The binder covers a patch of helix, strand and loop on a halobacterial output domain-containing protein from Halobacteria. Acidic side chains lie beside hydrophobic ones here, and the target's N-terminal tail runs alongside.

Target sequence: MAPSTPRDSDTSPDLLVDIVETLETHGLPSDSYQLHDAVDVEALERLLVSSAGDVEVRFTVEGIQLVVTQDGVDVLLDEPAGSPDH

Starting antibody Fv: VH: QVQLVQSGAEVKKPGASVKVSCKASGYNVTRAIINWVRQATGQGLEWMGWIILRDGSTGYAQKFQGRVTMTRNTSISTAYMELSSLRSEDTAVYYCARIRPYFPTGGMTYWGQGTTVTVSS VL: QSVLTQPPSVSAAPGQKVTISCSGSSSIIGGNSISWYQQLPGTAPKLLIYDNNKRASGIPDRFSGSKSGTSATLGITGLQTGDEADYYCGTATRSDQIVWVFGGGTKLTVL

This is the structural model for those sequences.
Amino acid sequence: MAPSTPRDSDTSPDLLVDIVETLETHGLPSDSYQLHDAVDVEALERLLVSSAGDVEVRFTVEGIQLVVTQDGVDVLLDEPAGSPDH
Amino acid sequence: QVQLVQSGAEVKKPGASVKVSCKASGYNVTRAIINWVRQATGQGLEWMGWIILRDGSTGYAQKFQGRVTMTRNTSISTAYMELSSLRSEDTAVYYCARIRPYFPTGGMTYWGQGTTVTVSS
Amino acid sequence: QSVLTQPPSVSAAPGQKVTISCSGSSSIIGGNSISWYQQLPGTAPKLLIYDNNKRASGIPDRFSGSKSGTSATLGITGLQTGDEADYYCGTATRSDQIVWVFGGGTKLTVL
């Protein structure tokens, strides 16, 4: 059983899967939104792979702010004014 | 901010085992691929293997097949490398290092501080 | 039978340019992305260059990488005493599974 790197075609890439799983972990089921309404995931993936420097992209799905970099997907707290990140 | 923090130095006798930990933090660490690389004093870098935190999949360098076991505990985002049947030539600094998940072969971008393992009688 | 071959040492004066080579087969060098690592004395390795010629975050533009055929090259211009370190090339390659290999390392001395 050969484990994959993120770019091995046999193991499937999956920025899309990572986004969906991150939203589910934060209480947003995959059947409650349309991801393509918030972001073009294929274009985002091309940007992350092709960039010469660090890239950070933020977008919002149903009130949850996502942060995507070459290192992965995370969520910023998208709640009351005055709450610090972290 | 991706960070890798390793367990402290170890002194072992020949024939024993050592288990080194590497705690990963940062974005979506479940897809983290943790590599283990060692370096004896005055020597080069020697790749030992990798583990994927999400599913525990591993790939080992052939030299270490049968002596190395890599495991993880996803609830604390920690990878482990255990090396058994230690010999004096296993004395080295052991590093964990992480590959960025969204690059085809982006290199080992983040490195732990290293864990010194000394094997002496 | 090293897979990736580096010179054991190179040296130059401050302000000058050095290059460090990493040689291998055309399948290893030509077929894979090459990365370069700096290891300052007493510290962990640090990624300098990935994907042959892309600088890692925070790496100044006096570090460069290139690749052709059977060789990869790390270039350092404007050499500083703080660049004195060991330098390694590395790559991932696939046989039955993904494996990593490093060159033997090159000690850079700044005279």
């Amino acid at each position: 059983m050969a484990p994959s790197t993120p770019r091995d075609s046999d193991t499937s890439p999956d920025l899309l899967v990572d986004i969906v799983e991150t939203l589910e972990t934060h209480g947003l089921p995959s059947d409650s939104y349309q991801l393509h309404d918030a972001v073009d995931v294929e274009a985002l993936e091309r940007l992350l792979v092709s960039s010469a420097g660090d890239v950070e992209v933020r977008f919002t799905v149903e009130g949850i702010q996502l942060v995507v970099t070459q290192d992965g997907v995370d969520v910023l707290l998208d709640e009351p004014a005055g709450s610090p990140d972290h | 901010q991706v960070q890798l923090v390793q367990s402290g130095a170890e002194v072992k006798k020949p024939g024993a085992s050592v288990k080194v930990s590497c705690k990963a933090s940062g974005y979506n660490v479940t897809r983290a691929i943790i590599n283990w690389v060692r370096q004896a004093t005055g020597q080069g870098l020697e790749w030992m293997g990798w583990i994927i935190l999400r599913d525990g999949s591993t790939g080992y360098a052939q030299k270490f097949q049968g002596r190395v076991t890599m495991t993880r505990n996803t609830s604390i985002s920690t990878a482990y490398m255990e090396l058994s049947s230690l010999r004096s030539e296993d004395t080295a600094v052991y590093y964990c290092a992480r590959i960025r998940p969204y690059f085809p072969t982006g290199g080992m971008t983040y490195w732990g501080q290293g864990t010194t393992v000394t094997v002496s009688s | 039978q090293s897979v990736l071959t580096q010179p054991p040492s190179v040296s130059a004066a401050p302000g000058q340019k050095v290059t460090i080579s990493c040689s291998g087969s055309s399948s290893i060098i030509g077929g894979n992305s090459i990365s370069w690592y700096q290891q300052l004395p007493g510290t962990a390795p640090k990624l300098l260059i990935y994907d042959n010629n892309k600088r890692a975050s925070g790496i100044p533009d006096r570090f460069s990488g290139s690749k052709s055929g059977t060789s990869a090259t790390l270039g350092i211009t404007g050499l500083q005493t703080g660049d004195e370190a060991d330098y390694y090339c590395g790559t991932a390659t696939r046989s039955d599974q993904i494996v990593w290999v490093f060159g033997g390392g090159t000690k850079l001395t700044v005279l």

Every structure and outcome here is a computational prediction, not an assay result. Numbering runs sequentially along each chain, with binder residues marked VH or VL. Each design is made from, and compared with, the best so far, called the template.

## Design 1

Q: VH Pro104, in CDR-H3, rests against target Arg7 and Val49. How would VH p.Pro104Gln change the interaction?

A: It is predicted to weaken it. The glutamine cannot be placed reliably, but proline's compact, rigid ring may suit this spot better than a flexible side chain.

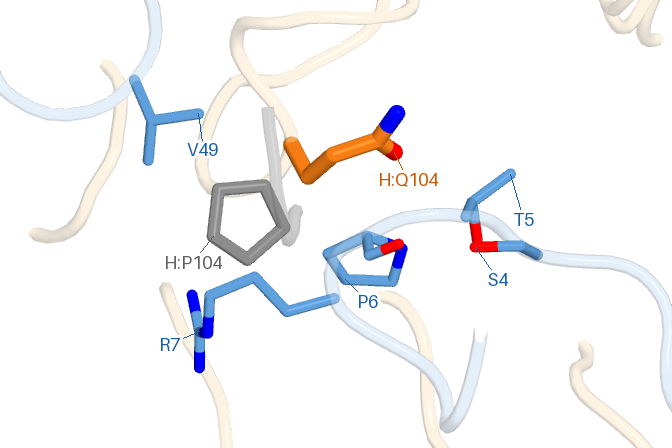
VH p.Pro104Gln with target Arg7 and Val49; close-ups show the old side chain gray, the new one orange and target residues blue. Throughout, dashed lines are the polar contacts of just the one model drawn; the text counts only contacts that most of the models share.

## Design 2

Q: VH Arg100 forms salt bridges with target Asp54 and Asp71 and touches Gln70. Would VH p.Arg100Ser make the binder better?

A: Probably not; predicted binding looks unchanged, and the template stays. The pose shifts, and serine hydrogen-bonds to the target's Gln70 backbone. VH Tyr110 leaves target Asp71, but VH Arg98 gains a salt bridge to it, so gains may offset losses.

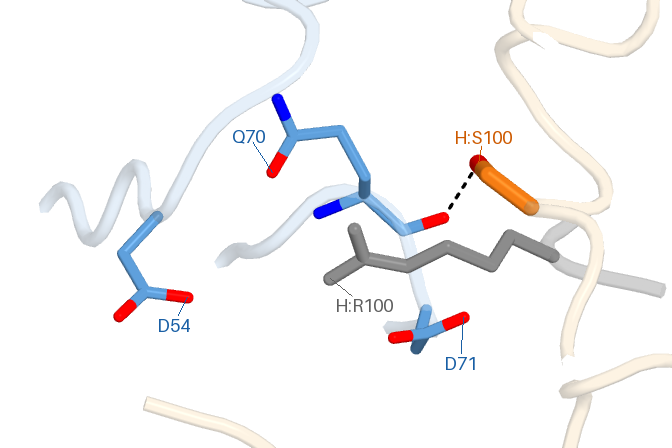
VH p.Arg100Ser with target Asp54, Gln70 and Asp71.

## Design 3

Q: Beside the salt bridges of VH Arg100, VH Pro101 leans on target Asp71. Would you expect VH p.Arg100Gly/p.Pro101Leu to loosen the binder's hold?

A: Yes, the modelled hold loosens, with the new contacts uncertain. Adding glycine and removing proline may leave CDR-H3 too flexible, though neither substitution can be blamed alone.

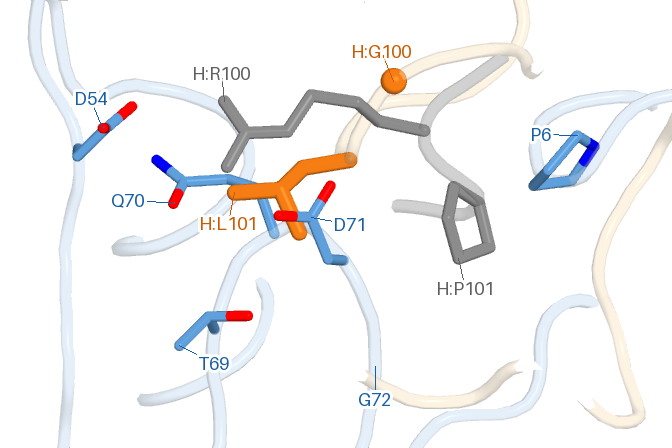
VH p.Arg100Gly/p.Pro101Leu laid onto the template's pose, with target Asp54, Gln70 and Asp71.

## Design 4

Q: VH Tyr102 nestles among target Leu15, Leu48, Gln70 and Gly72 and hydrogen-bonds to Asp18. How would VH p.Tyr102Leu change the interaction?

A: It would weaken it, by prediction. No dependable geometry emerges, but leucine lacks both the broad ring and the hydroxyl that seem to suit this partly greasy, partly polar site.

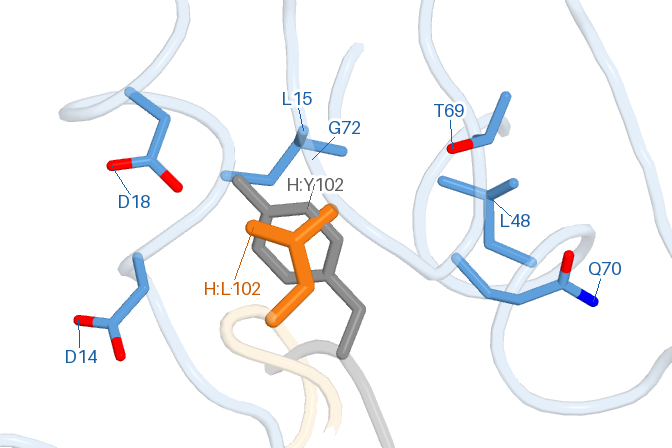
VH p.Tyr102Leu with target Leu15, Asp18 and Leu48.

## Design 5

Q: VH Asn28, in CDR-H1, grazes target Asp18, Thr22, Gly72 and Val73, while VH Ser57, in CDR-H2, brushes target Pro3. Would VH p.Asn28Phe/p.Ser57Val improve the binder?

A: Probably not; the prediction looks worse. Both positions turn hydrophobic, but neither side chain is placed with confidence, so contacts do not explain the loss.

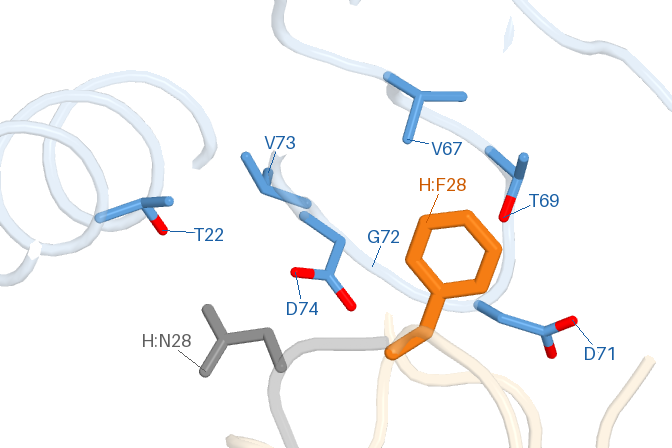
VH p.Asn28Phe with target Thr22, Gly72 and Val73.

## Design 6

Q: VH Tyr102 contacts target Leu15, Asp18 and Leu48, whereas VL Arg55, in CDR-L2, scarcely reaches target Ala52. Would you expect VH p.Tyr102Asn/VL p.Arg55Leu to loosen the hold?

A: Yes, the computed hold loosens. Small, polar asparagine probably cannot replace a ring against leucines, although the structure is uncertain and the VL substitution may contribute.

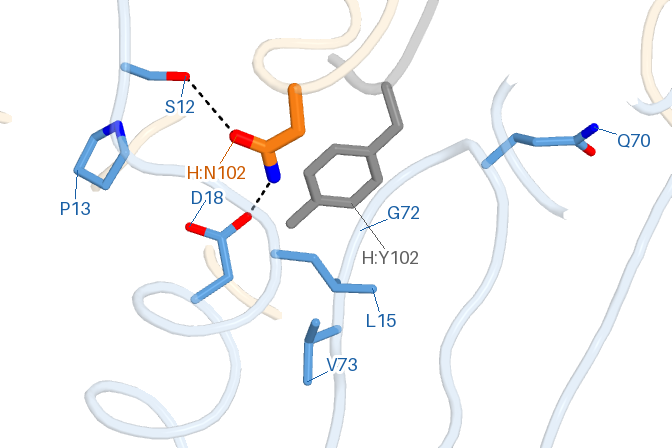
VH p.Tyr102Asn with target Leu15, Asp18 and Gln70.

## Design 7

Q: VH Gly59, in CDR-H2, has no lasting target contact, and VL Arg94, in CDR-L3, pairs with target Asp8. How would VH p.Gly59Tyr/VL p.Arg94His change the interaction?

A: It likely wouldn't change predicted binding, so the template stays. The new contacts are unclear, but the result suggests that this salt bridge to the tail is dispensable.

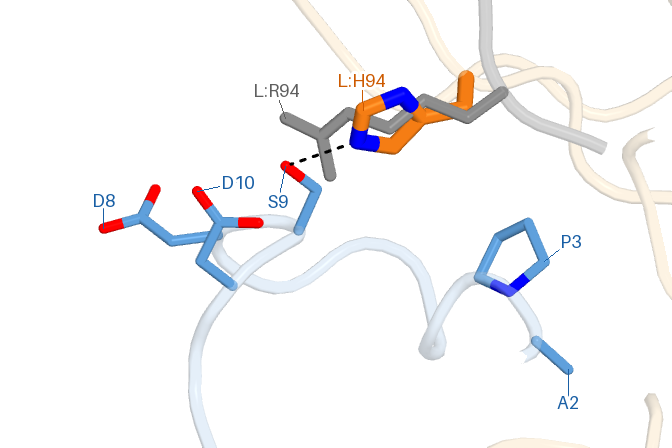
VL p.Arg94His with target Asp8, Ser9 and Asp10.

## Design 8

Q: VH Tyr27 lies across target Val67, Thr69, Asp71, Gly72 and Asp74, beside the lightly engaged VH Asn28. Would VH p.Tyr27Thr/p.Asn28Ser make the binder better?

A: Probably not; it is predicted to be about level and is not kept. Threonine hydrogen-bonds to the target's Asp71 backbone, and serine to target Val73 and Asp74, perhaps compensating for the lost ring.

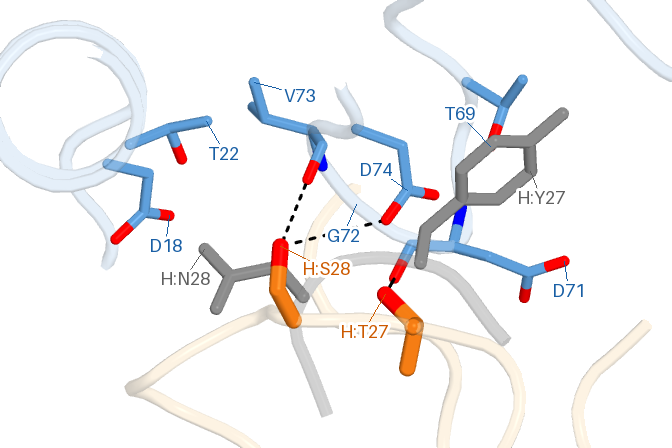
VH p.Tyr27Thr/p.Asn28Ser with target Asp71, Val73 and Asp74.

## Design 9

Q: VH Asn28 only skims the target around Thr22 and Val73. Would you expect VH p.Asn28Trp to loosen the hold?

A: No, the predicted hold is much the same, and the template stands. Tryptophan's placement is unresolved, but the position seems to tolerate bulk without profiting from it.

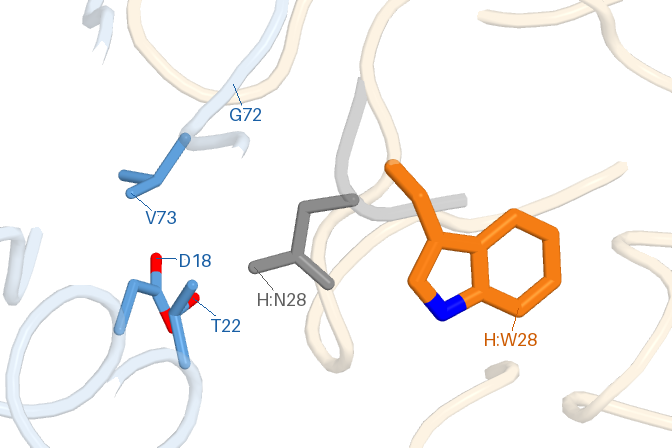
VH p.Asn28Trp with target Asp18, Thr22 and Val73.

## Design 10

Q: VH Ile33, in CDR-H1, touches target Pro6, and VH Pro104 meets target Arg7 and Val49. How would VH p.Ile33Leu/p.Pro104Leu change the interaction?

A: It is expected to weaken it. Neither leucine has a trustworthy position. Hydrophobicity may be no substitute for proline's shape, though the two effects cannot be separated.

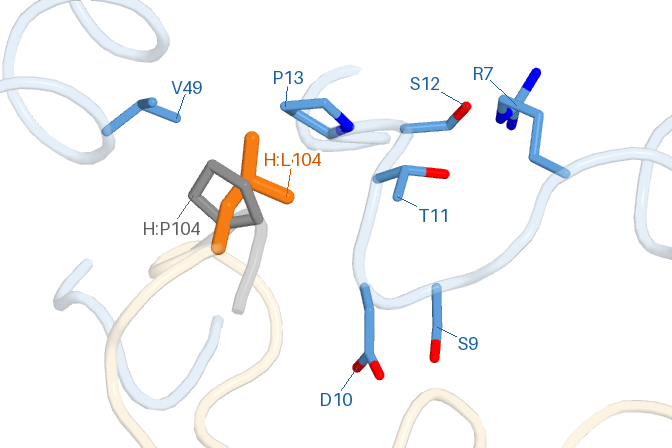
VH p.Pro104Leu with target Arg7, Ser12 and Val49.

## Design 11

Q: VH Tyr102 spans target Leu15 and Leu48 while bonding to Asp18. Would VH p.Tyr102Met make the binder better?

A: Probably not; computed binding looks worse. Methionine's contacts are uncertain, but as with leucine, a greasy side chain alone appears insufficient.

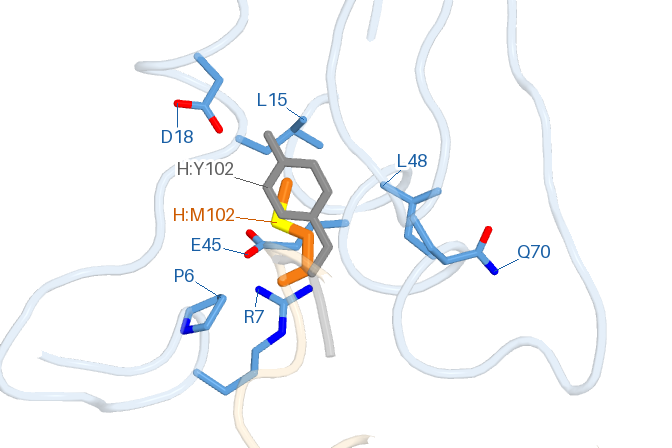
VH p.Tyr102Met laid onto the template's pose, with target Leu15, Asp18 and Leu48.

## Design 12

Q: VH Arg54, in CDR-H2, forms a salt bridge with target Glu21, and VH Phe103, in CDR-H3, presses on target Gln70. Would you expect VH p.Arg54Tyr/p.Phe103Arg to loosen the hold?

A: No, the predicted hold tightens greatly, and this becomes the template. In a shifted pose, VH Arg103 still touches target Gln70, adding a salt bridge to Asp54 and hydrogen bonds to the Ala52 and Gly53 backbones. VH Tyr54 finds no steady partner, while VH Tyr102 gains bonds to the target's Asp14 and Leu15 backbones. Positive charge beside an acidic loop plausibly helps, but the credit belongs to the pair.

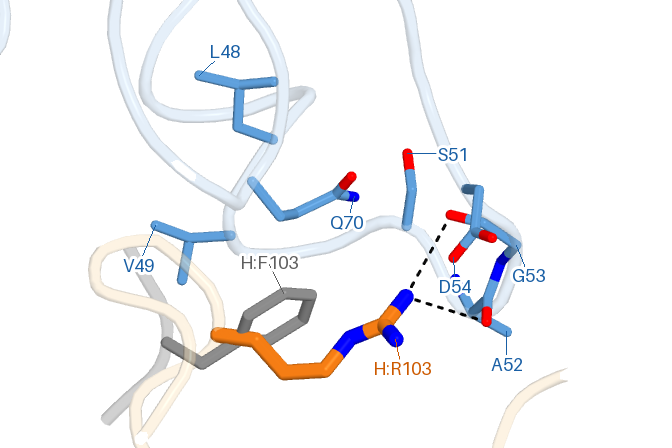
VH p.Phe103Arg with target Ala52, Gly53, Asp54 and Gln70.

## Design 13

Q: VH Val29, in CDR-H1, sits against target Asp18. How would VH p.Val29Ser change the interaction?

A: It is predicted to strengthen it, and the substitution joins the template. Serine hydrogen-bonds to target Asp18, and VH Arg31 gains a salt bridge with target Glu45. A hydroxyl likely suits the carboxylate better than valine's methyl groups do.

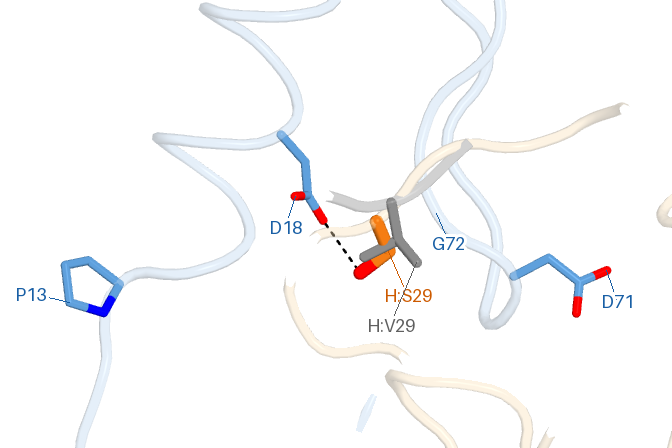
VH p.Val29Ser with target Pro13 and Asp18.

## Design 14

Q: VH Tyr102 hydrogen-bonds to target Asp18 and the Leu15 backbone, while VH Arg103 grips the target's Asp54 loop. Would VH p.Tyr102Phe/p.Arg103Asn improve the binder?

A: Probably not; modelled binding looks worse. Phenylalanine preserves the packing but loses both hydroxyl bonds, and asparagine makes no consistent contact. Either loss could be responsible.

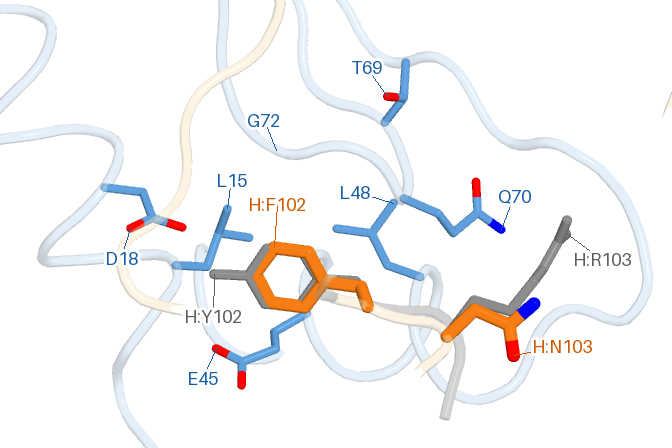
VH p.Tyr102Phe/p.Arg103Asn with target Leu15, Asp18 and Gln70.

## Design 15

Q: VH Pro104 still rests on target Arg7 and Val49. Would you expect VH p.Pro104Arg to loosen the hold?

A: Yes, the predicted hold loosens sharply. Arginine touches target Ser12 instead, and VH Tyr102 also loses target Val49. As with glutamine and leucine, removing proline may disturb the loop's fit.

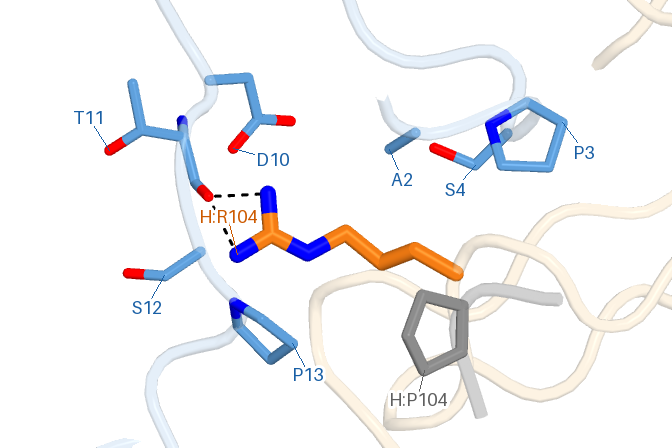
VH p.Pro104Arg with target Thr11, Ser12 and Pro13.

## Design 16

Q: VH Thr30, in CDR-H1, hydrogen-bonds to target Asp18, and VH Thr105, in CDR-H3, touches target Thr5. How would VH p.Thr30Arg/p.Thr105Arg change the interaction?

A: It would strengthen it, by prediction, and both substitutions enter the template. VH Arg30 keeps its backbone bond to target Asp18, lies along Val17 and forms a salt bridge with Asp14. VH Arg105 meets target Met1. Charge pairing with the acidic helix may help, though neither substitution is tested alone.

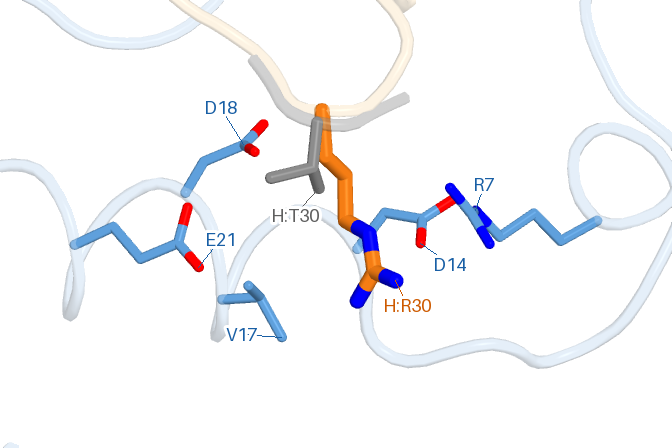
VH p.Thr30Arg with target Asp14, Val17 and Asp18.

## Design 17

Q: VH Tyr27 covers the target's strands and turn from Val67 to Asp74, and VH Tyr54 now hydrogen-bonds to target Glu21. Would VH p.Tyr27Arg/p.Tyr54Thr make the binder better?

A: Probably not; the prediction looks far worse. VH Arg27 pairs with target Glu56 but approaches the like-charged Arg58 and covers less of the turn, while VH Thr54 loses target Glu21. The pose shifts, and VH Ser29 and Arg30 lose their bonds to target Asp18. Repulsion and lost contacts may both contribute.

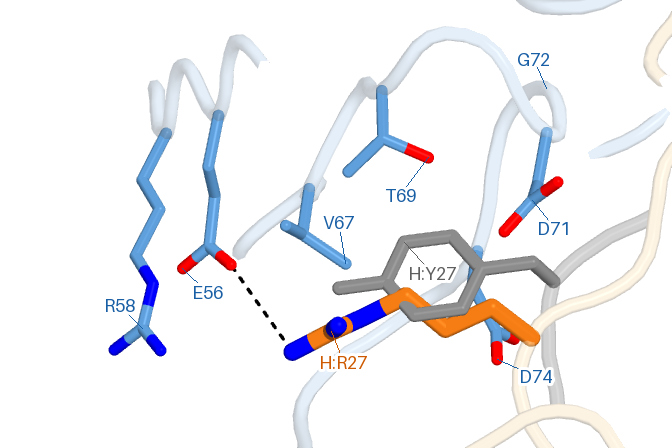
VH p.Tyr27Arg with target Glu56, Arg58, Val67 and Asp74.

## What the predictions favor

Design 16 ranks highest, with predicted binding far better than the start. It carries VH p.Val29Ser/p.Thr30Arg/p.Arg54Tyr/p.Phe103Arg/p.Thr105Arg, and its interface is modelled with confidence.

Its sequence: VH: QVQLVQSGAEVKKPGASVKVSCKASGYNSRRAIINWVRQATGQGLEWMGWIILYDGSTGYAQKFQGRVTMTRNTSISTAYMELSSLRSEDTAVYYCARIRPYRPRGGMTYWGQGTTVTVSS VL: QSVLTQPPSVSAAPGQKVTISCSGSSSIIGGNSISWYQQLPGTAPKLLIYDNNKRASGIPDRFSGSKSGTSATLGITGLQTGDEADYYCGTATRSDQIVWVFGGGTKLTVL

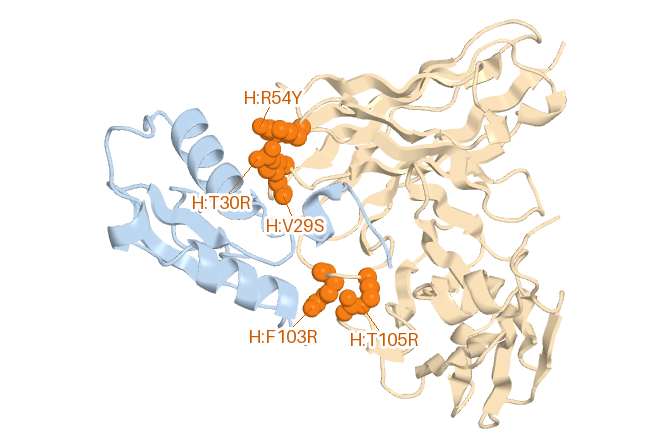
The final complex, with the target pale blue, the binder pale orange and side chains that differ from the start as orange spheres.

CDR-H3 and CDR-H1 carry most of the interface. The predictions favor tyrosine at VH 102, with its ring against target Leu15 and Leu48 and its hydroxyl at Asp18, and proline at VH 104, against target Val49. Every design replacing either ranks lower.

Around this core, they favor partners for the target's acids: a small hydrogen-bond donor at VH 29 for target Asp18 and, judging from paired substitutions, arginines at VH 30 and 103 for target Asp14 and Asp54. VH 28, VH 100 and VL 94 tolerate some change. VH Tyr27 supplies broad packing, although small hydrogen-bonding residues at VH 27 and 28 together do about as well.

The predictions discourage adding positive charge indiscriminately. Arginine appears to suit this acidic target where it reaches a carboxylate without displacing VH Pro104 or approaching target Arg58.